# Fitting an antibody to a helical face of a monooxygenase

A helical protein surface that mixes charged, polar and hydrophobic side chains poses a chemical problem: a binder must cover the greasy parts while compensating the polar groups for the water they lose. Here the surface belongs to an antibiotic biosynthesis monooxygenase from Bacteroidota, and the binder is an antibody Fv. All structures and binding effects below are computed, not measured.

Target sequence: MIVRLVKLRFRESEIPSFLNNFEKVKSDIRAFKGCLYLELLKDAEDPSIFFTHSHWESDEALQGYRNSDLFKGIWANTKPKFSGKPEAWSTNSLDKQV

Starting design: VH: QVQLQESGPGLVKPSETLSLTCTVSGFSVTSHDSHWVRQAPGKGLEWLGVIDKDGETEYNTPFTSRLTISVDTSKNQFSLKLSSVTAADTAVYYCARQDPGAFDHWGQGTLVTVSS VL: EIVLTQSPDFQSVTPKEKVTITCRASQSVYKFLHWYQQKPDQSPKLLIKHADDLESGIPSRFSGSGSGTDFTLTINSLEAEDAATYYCQQALNLPATFGQGTKLEIK

In silico complex, binder last:
Amino acid sequence: MIVRLVKLRFRESEIPSFLNNFEKVKSDIRAFKGCLYLELLKDAEDPSIFFTHSHWESDEALQGYRNSDLFKGIWANTKPKFSGKPEAWSTNSLDKQV
Amino acid sequence: QVQLQESGPGLVKPSETLSLTCTVSGFSVTSHDSHWVRQAPGKGLEWLGVIDKDGETEYNTPFTSRLTISVDTSKNQFSLKLSSVTAADTAVYYCARQDPGAFDHWGQGTLVTVSS
Amino acid sequence: EIVLTQSPDFQSVTPKEKVTITCRASQSVYKFLHWYQQKPDQSPKLLIKHADDLESGIPSRFSGSGSGTDFTLTINSLEAEDAATYYCQQALNLPATFGQGTKLEIK
Repeated sequence: MIVRLVKLRFRESEIPSFLNNFEKVKSDIRAFKGCLYLELLKDAEDPSIFFTHSHWESDEALQGYRNSDLFKGIWANTKPKFSGKPEAWSTNSLDKQV
Repeated sequence: QVQLQESGPGLVKPSETLSLTCTVSGFSVTSHDSHWVRQAPGKGLEWLGVIDKDGETEYNTPFTSRLTISVDTSKNQFSLKLSSVTAADTAVYYCARQDPGAFDHWGQGTLVTVSS
Repeated sequence: EIVLTQSPDFQSVTPKEKVTITCRASQSVYKFLHWYQQKPDQSPKLLIKHADDLESGIPSRFSGSGSGTDFTLTINSLEAEDAATYYCQQALNLPATFGQGTKLEIK
């Protein structure tokens, strides 16, 4: 299982448009083959910073999404809204407490 | 107010080059993607190509050998050249702005007739 | 290339009636589908973006619905000025493609 974190920084005027676009596609991302979890996070202090937090069955599943027409369409409609370069991490869960 | 206006010759001879310019106001050609779309008389809309806000182009497959889209950022204009025209290229030509996802503003359109 | 097929090609309608126009995509375009209105001798005008977002300044009698491959434009109480040709357009990927158009006329 891959835990994927993507940090996004937006121009402030584009935040409402970004949130609306996420609402349109979130179900399709969550239903994508190999997606186990999807969450949108907002930084607690900087209103321009958001994170997508997702879980994928494998790196193959994640790359299948990232190479899909769905991802390409989402990215083409989101990238113009950035105020800074996105950052991403693919991690493995090492220790989980419940 | 966002405005786009096409300009150029309304009559072009077969085998020559169709050349149009879109003059933009109310926004910068460096802030949005700029598109060309055409409509033959009595027909639907056909996407021709785009020049993005970074100056990179993409063309619809049938036009890749004949179409050039360019930008002049100092004049806030972008242009279309379509070489080797035939009667099939007779159409109303529109320039349009893409605000991510949609063509939210269009020029008035200009009729170009290809005839000898 | 993604093909969009509209239905009907033509419809003659009575004022104040409800009108529906459909658009079917050859593959899923998710919510990346827009609707335009084009009156005679005019440029297209954006009505609906992302399947169901009404563009600013467009009357509330217009609405959109759908996702994936099947989309609908609805005019809840037709007015005379709504006589026009309507186009759907997919924005999932390039080339941008349009439906063949649906012409509405007033009876």

Residues are numbered sequentially along each chain, not by an antibody scheme. Each step is compared with the current lead, initially the starting design.

## 1. Heavy-chain K53->A + light-chain F32->R + light-chain D53->K

Does this combination favour or disfavour binding? It is predicted to disfavour binding and is dropped.

CDR-H2 loses a positive charge, CDR-L1 trades an aromatic ring for a cation, and a CDR-L2 charge is reversed. Neither this variant nor the start can be placed reliably on the target, so contacts cannot explain the result.

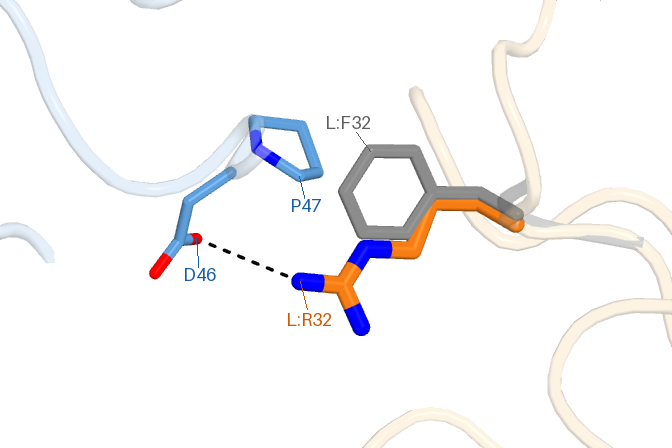
Light-chain F32->R near target D46 and P47, with the old binder laid onto the new pose, the old side chain gray, the new one orange and target residues blue. Here and below, any dashes link polar atoms that lie close in one sampled model; the text follows the consensus of the predictions, so the two can differ.

## 2. Light-chain D53->H

Should this mutation be a priority when choosing binders to make? No, predicted binding falls, and aspartate stays.

Histidine replaces a small acid in CDR-L2 with a mostly neutral ring. The lost charge may matter, but the binding geometry remains uncertain.

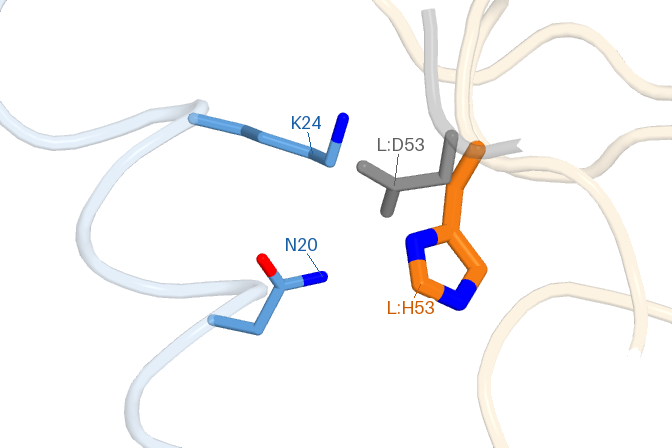
Light-chain D53->H with target N20 and K24.

## 3. Light-chain Y30->I

Does isoleucine here hurt or help? It hurts modelled binding and is set aside.

This CDR-L1 position keeps hydrophobic bulk but loses its flat ring and hydroxyl. Without a dependable model of the complex, it is unclear which loss counts.

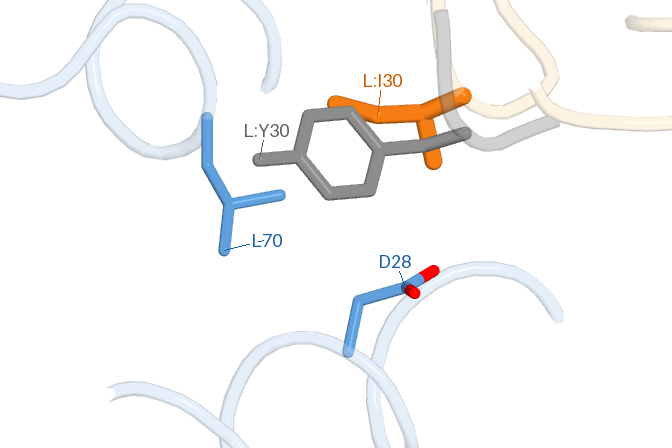
Light-chain Y30->I with target D28 and L70.

## 4. Light-chain D53->T

Is binding favoured or disfavoured by threonine? It is disfavoured in the prediction, so the current lead stands.

Threonine is polar and close to aspartate in size, but uncharged. Together with histidine, it suggests that polarity alone cannot replace this CDR-L2 carboxylate.

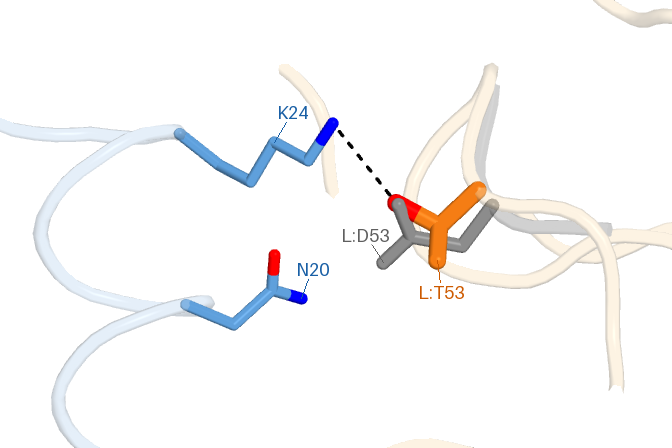
Light-chain D53->T with target N20 and K24.

## 5. Light-chain Y30->L

Does the leucine variant deserve priority? No, binding is expected to fall, and tyrosine stays.

Leucine branches farther from the backbone than isoleucine, yet also falls short. Isoleucine's particular shape is therefore unlikely to be the whole problem.

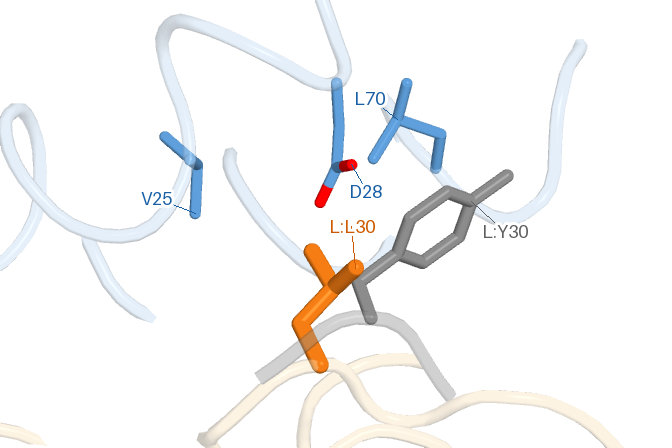
Light-chain Y30->L with target V25, D28 and L70.

## 6. Light-chain Y30->S

Does serine help or hurt? It hurts computed binding and is not kept.

Serine offers a hydroxyl on a much shorter side chain. Since neither this nor aliphatic bulk substitutes for tyrosine, the ring or its reach probably matters.

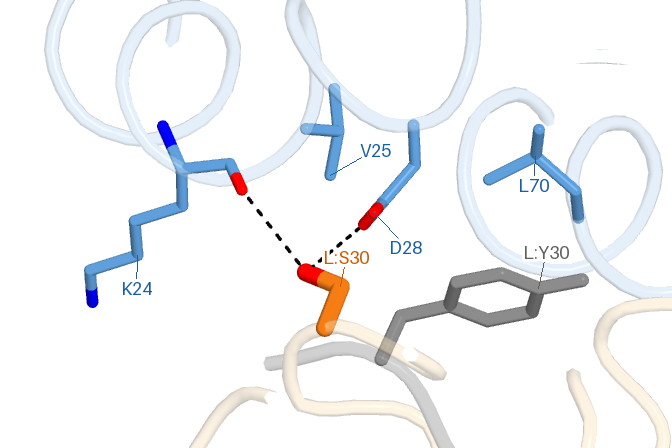
Light-chain Y30->S with target K24, V25, D28 and L70.

## 7. Light-chain K31->R

Does arginine favour or disfavour binding? It is predicted to disfavour it, leaving the current lead unchanged.

This CDR-L1 mutation preserves the positive charge but spreads it over a broader group. No trustworthy contacts are available to explain the drop.

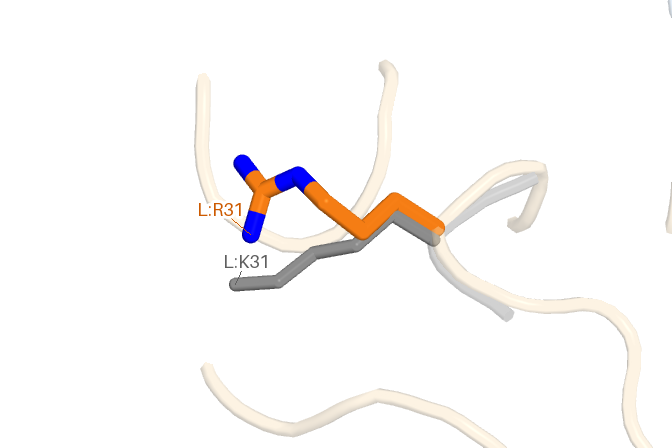
Light-chain K31->R, with the old binder laid onto the new pose and no target residue close enough to draw.

## 8. Heavy-chain K53->L + light-chain D53->E + light-chain L92->N

Is this set worth prioritizing? No, modelled binding falls, and none of it is kept.

CDR-H2 becomes more hydrophobic, the CDR-L2 acid lengthens by one carbon, and a CDR-L3 leucine becomes a polar amide. The complex is still uncertain, and no single mutation can be blamed.

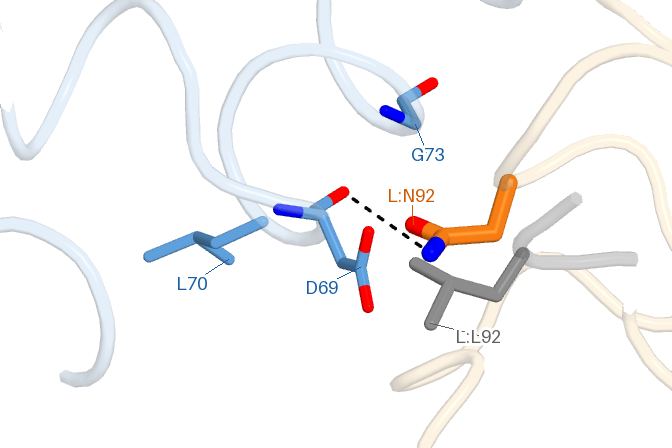
Light-chain L92->N with target D69, L70 and G73.

## 9. Light-chain Y30->S + light-chain D52->F + light-chain A91->G

Do these mutations hurt or help? They hurt predicted binding, so the start remains the current lead.

The serine is already unfavourable alone. Replacing a CDR-L2 acid with a ring and removing a CDR-L3 methyl group do not rescue it, though their separate effects are unknown.

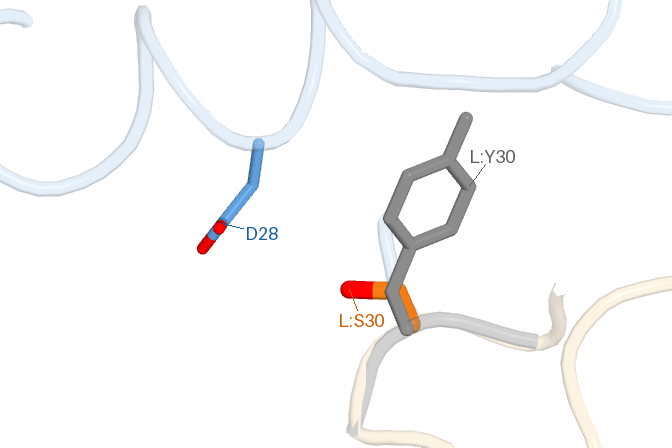
Light-chain Y30->S near target D28, with the old binder laid onto the new pose.

## 10. Heavy-chain E58->S + light-chain K31->Y

Does this pair favour or disfavour binding? It strongly favours predicted binding, and both mutations enter the current lead.

The Fv now takes a well-defined position on the target. Light-chain Y31 rests against target N21, K24 and V25, while heavy-chain S58 in CDR-H2 makes no consistent contact.

A neutral ring may suit the neighbourhood of target K24 better than another positive charge. Removing the heavy-chain acid could also help indirectly, so the credit belongs to the pair.

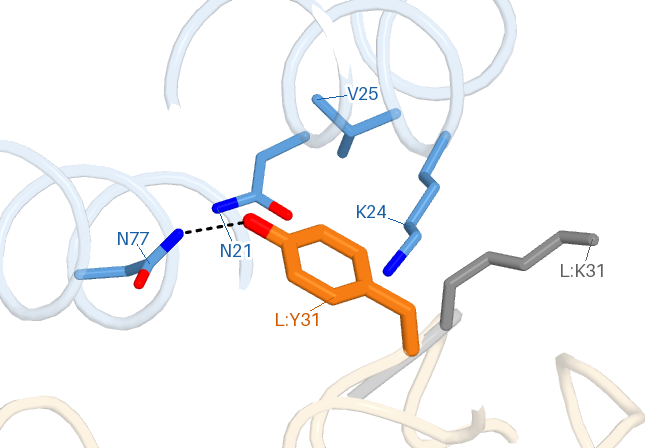
Light-chain K31->Y with target N21, K24, V25 and N77.

## 11. Light-chain Y31->H

Should histidine take priority here? There is no particular reason: predicted binding is about the same, and tyrosine stays.

The smaller ring still touches target K24 but gives up N21 and V25. Those extra tyrosine contacts therefore appear dispensable.

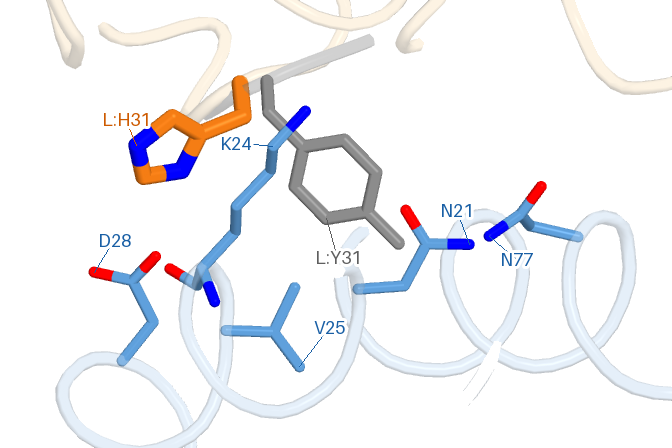
Light-chain Y31->H with target N21, K24, V25, D28 and N77.

## 12. Heavy-chain P100->R + light-chain F32->W + light-chain N93->L

Does this combination help or hurt? It hurts computed binding severely and is discarded.

In the current lead, heavy-chain P100 in CDR-H3 lies against target N77 and P80. Light-chain F32 covers target G73 and I74, and light-chain N93 in CDR-L3 hydrogen-bonds to target D69.

The variant no longer has a reliable placement. Arginine and tryptophan may crowd close-fitting sites, and leucine's side chain cannot hydrogen-bond, but this step does not separate these possibilities.

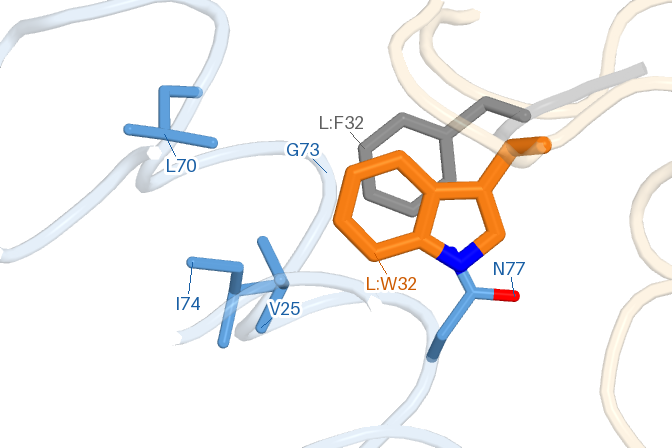
Light-chain F32->W with target V25, L70, G73, I74 and N77.

## 13. Light-chain N93->K

Does lysine favour or disfavour binding? It is predicted to favour binding by a large margin and is carried forward.

Asparagine's hydrogen bond to target D69 gives way to a salt bridge, and the lysine also packs against that residue. As this is the only mutation, pairing with the acid is the likeliest source of the gain.

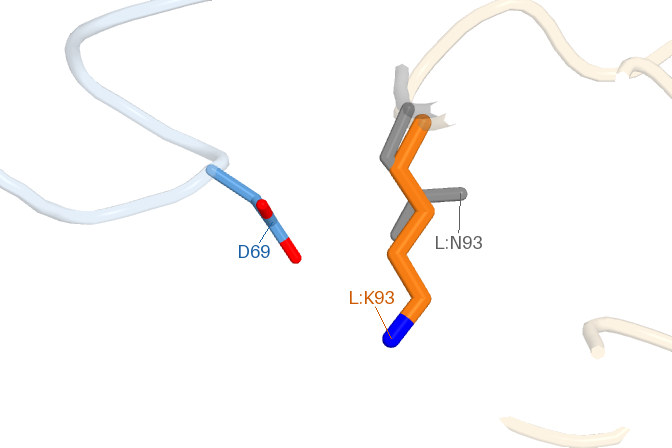
Light-chain N93->K with target D69.

## 14. Heavy-chain G101->L

Is this mutation one to prioritize? Yes, modelled binding rises, and leucine joins the current lead.

The CDR-H3 glycine only grazes target N77, whereas leucine settles against target G73 and A76. These small residues plausibly leave room on the helix for a hydrophobic side chain. Elsewhere, heavy-chain P100 gains contact with target A76, and light-chain Y31 gains a hydrogen bond to target N77.

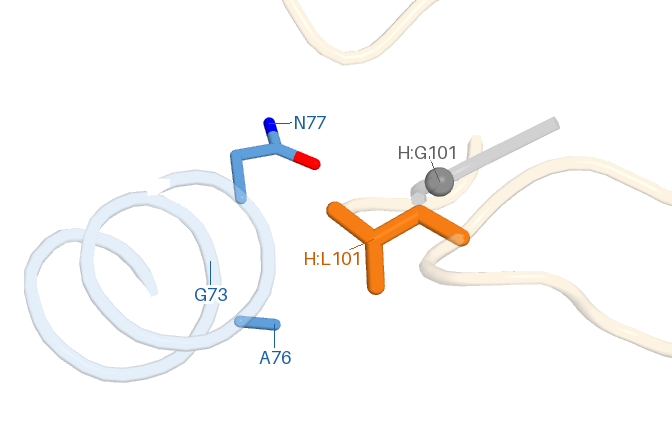
Heavy-chain G101->L with target G73, A76 and N77.

## 15. Heavy-chain K53->Y + heavy-chain P100->D + light-chain Y31->K

Does this set hurt or help? It helps predicted binding, and all three mutations are kept.

Heavy-chain Y53 reaches target P80, where lysine has no lasting contact. Heavy-chain D100 exchanges proline's packing against target A76 and N77 for hydrogen bonds to N21 and N77 and a salt bridge with K81. Light-chain K31 still touches target K24, but lacks tyrosine's contact with V25 and hydrogen bond to N77.

Other contacts shift too. Light-chain F32 picks up target V25, and heavy-chain L101 loses target G73. Light-chain H50 now leans on target K24, losing a backbone hydrogen bond with that residue and a hydrogen bond to N77.

The new heavy-chain interactions may outweigh the losses, but no mutation is tested alone.

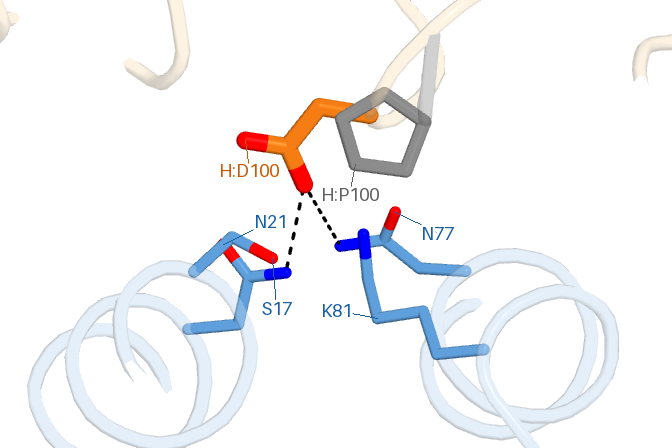
Heavy-chain P100->D near target S17, N21, N77 and K81, with the old binder laid onto the new pose.

## What this target wants from a binder

The design from step 15 is the best overall, with predicted binding far above the start. It carries heavy-chain K53->Y + E58->S + P100->D + G101->L and light-chain N93->K.

Final design: VH: QVQLQESGPGLVKPSETLSLTCTVSGFSVTSHDSHWVRQAPGKGLEWLGVIDYDGETSYNTPFTSRLTISVDTSKNQFSLKLSSVTAADTAVYYCARQDDLAFDHWGQGTLVTVSS VL: EIVLTQSPDFQSVTPKEKVTITCRASQSVYKFLHWYQQKPDQSPKLLIKHADDLESGIPSRFSGSGSGTDFTLTINSLEAEDAATYYCQQALKLPATFGQGTKLEIK

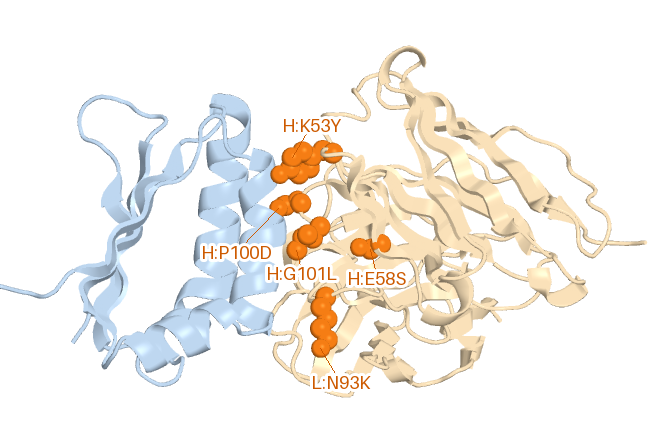
The final complex, with the target pale blue, the binder pale orange and side chains that differ from the start shown as orange spheres.

The predictions favour complementary charges, most clearly a lysine at light-chain 93 facing target D69. Light-chain D52 and D53 pair with target K24, and D53 also hydrogen-bonds to target N20, which may explain why its neutral replacements fall short. Heavy-chain D100 pairs with target K81, though its support comes only from a combined step.

They also favour aromatic or hydrophobic side chains against the helices. Light-chain Y30 covers target D28 and L70, light-chain F32 covers target V25, G73 and I74, and heavy-chain L101 covers target A76 and N77. Single mutations support Y30 and L101 directly. Heavy-chain Y53 on target P80 and light-chain L92 on target D69 add packing of untested individual value.

Light-chain 31 seems more tolerant, accepting tyrosine, histidine or lysine depending on the background, although arginine fares worse in the starting design. Heavy-chain D99 sits near the like charge of target E14, a possible liability that no step examines.

The predictions argue against aliphatic or small residues at light-chain 30 and against removing the acid at light-chain 53. They weigh heavily against enlarging heavy-chain 100 and light-chain 32 while also leaving target D69 without a polar partner.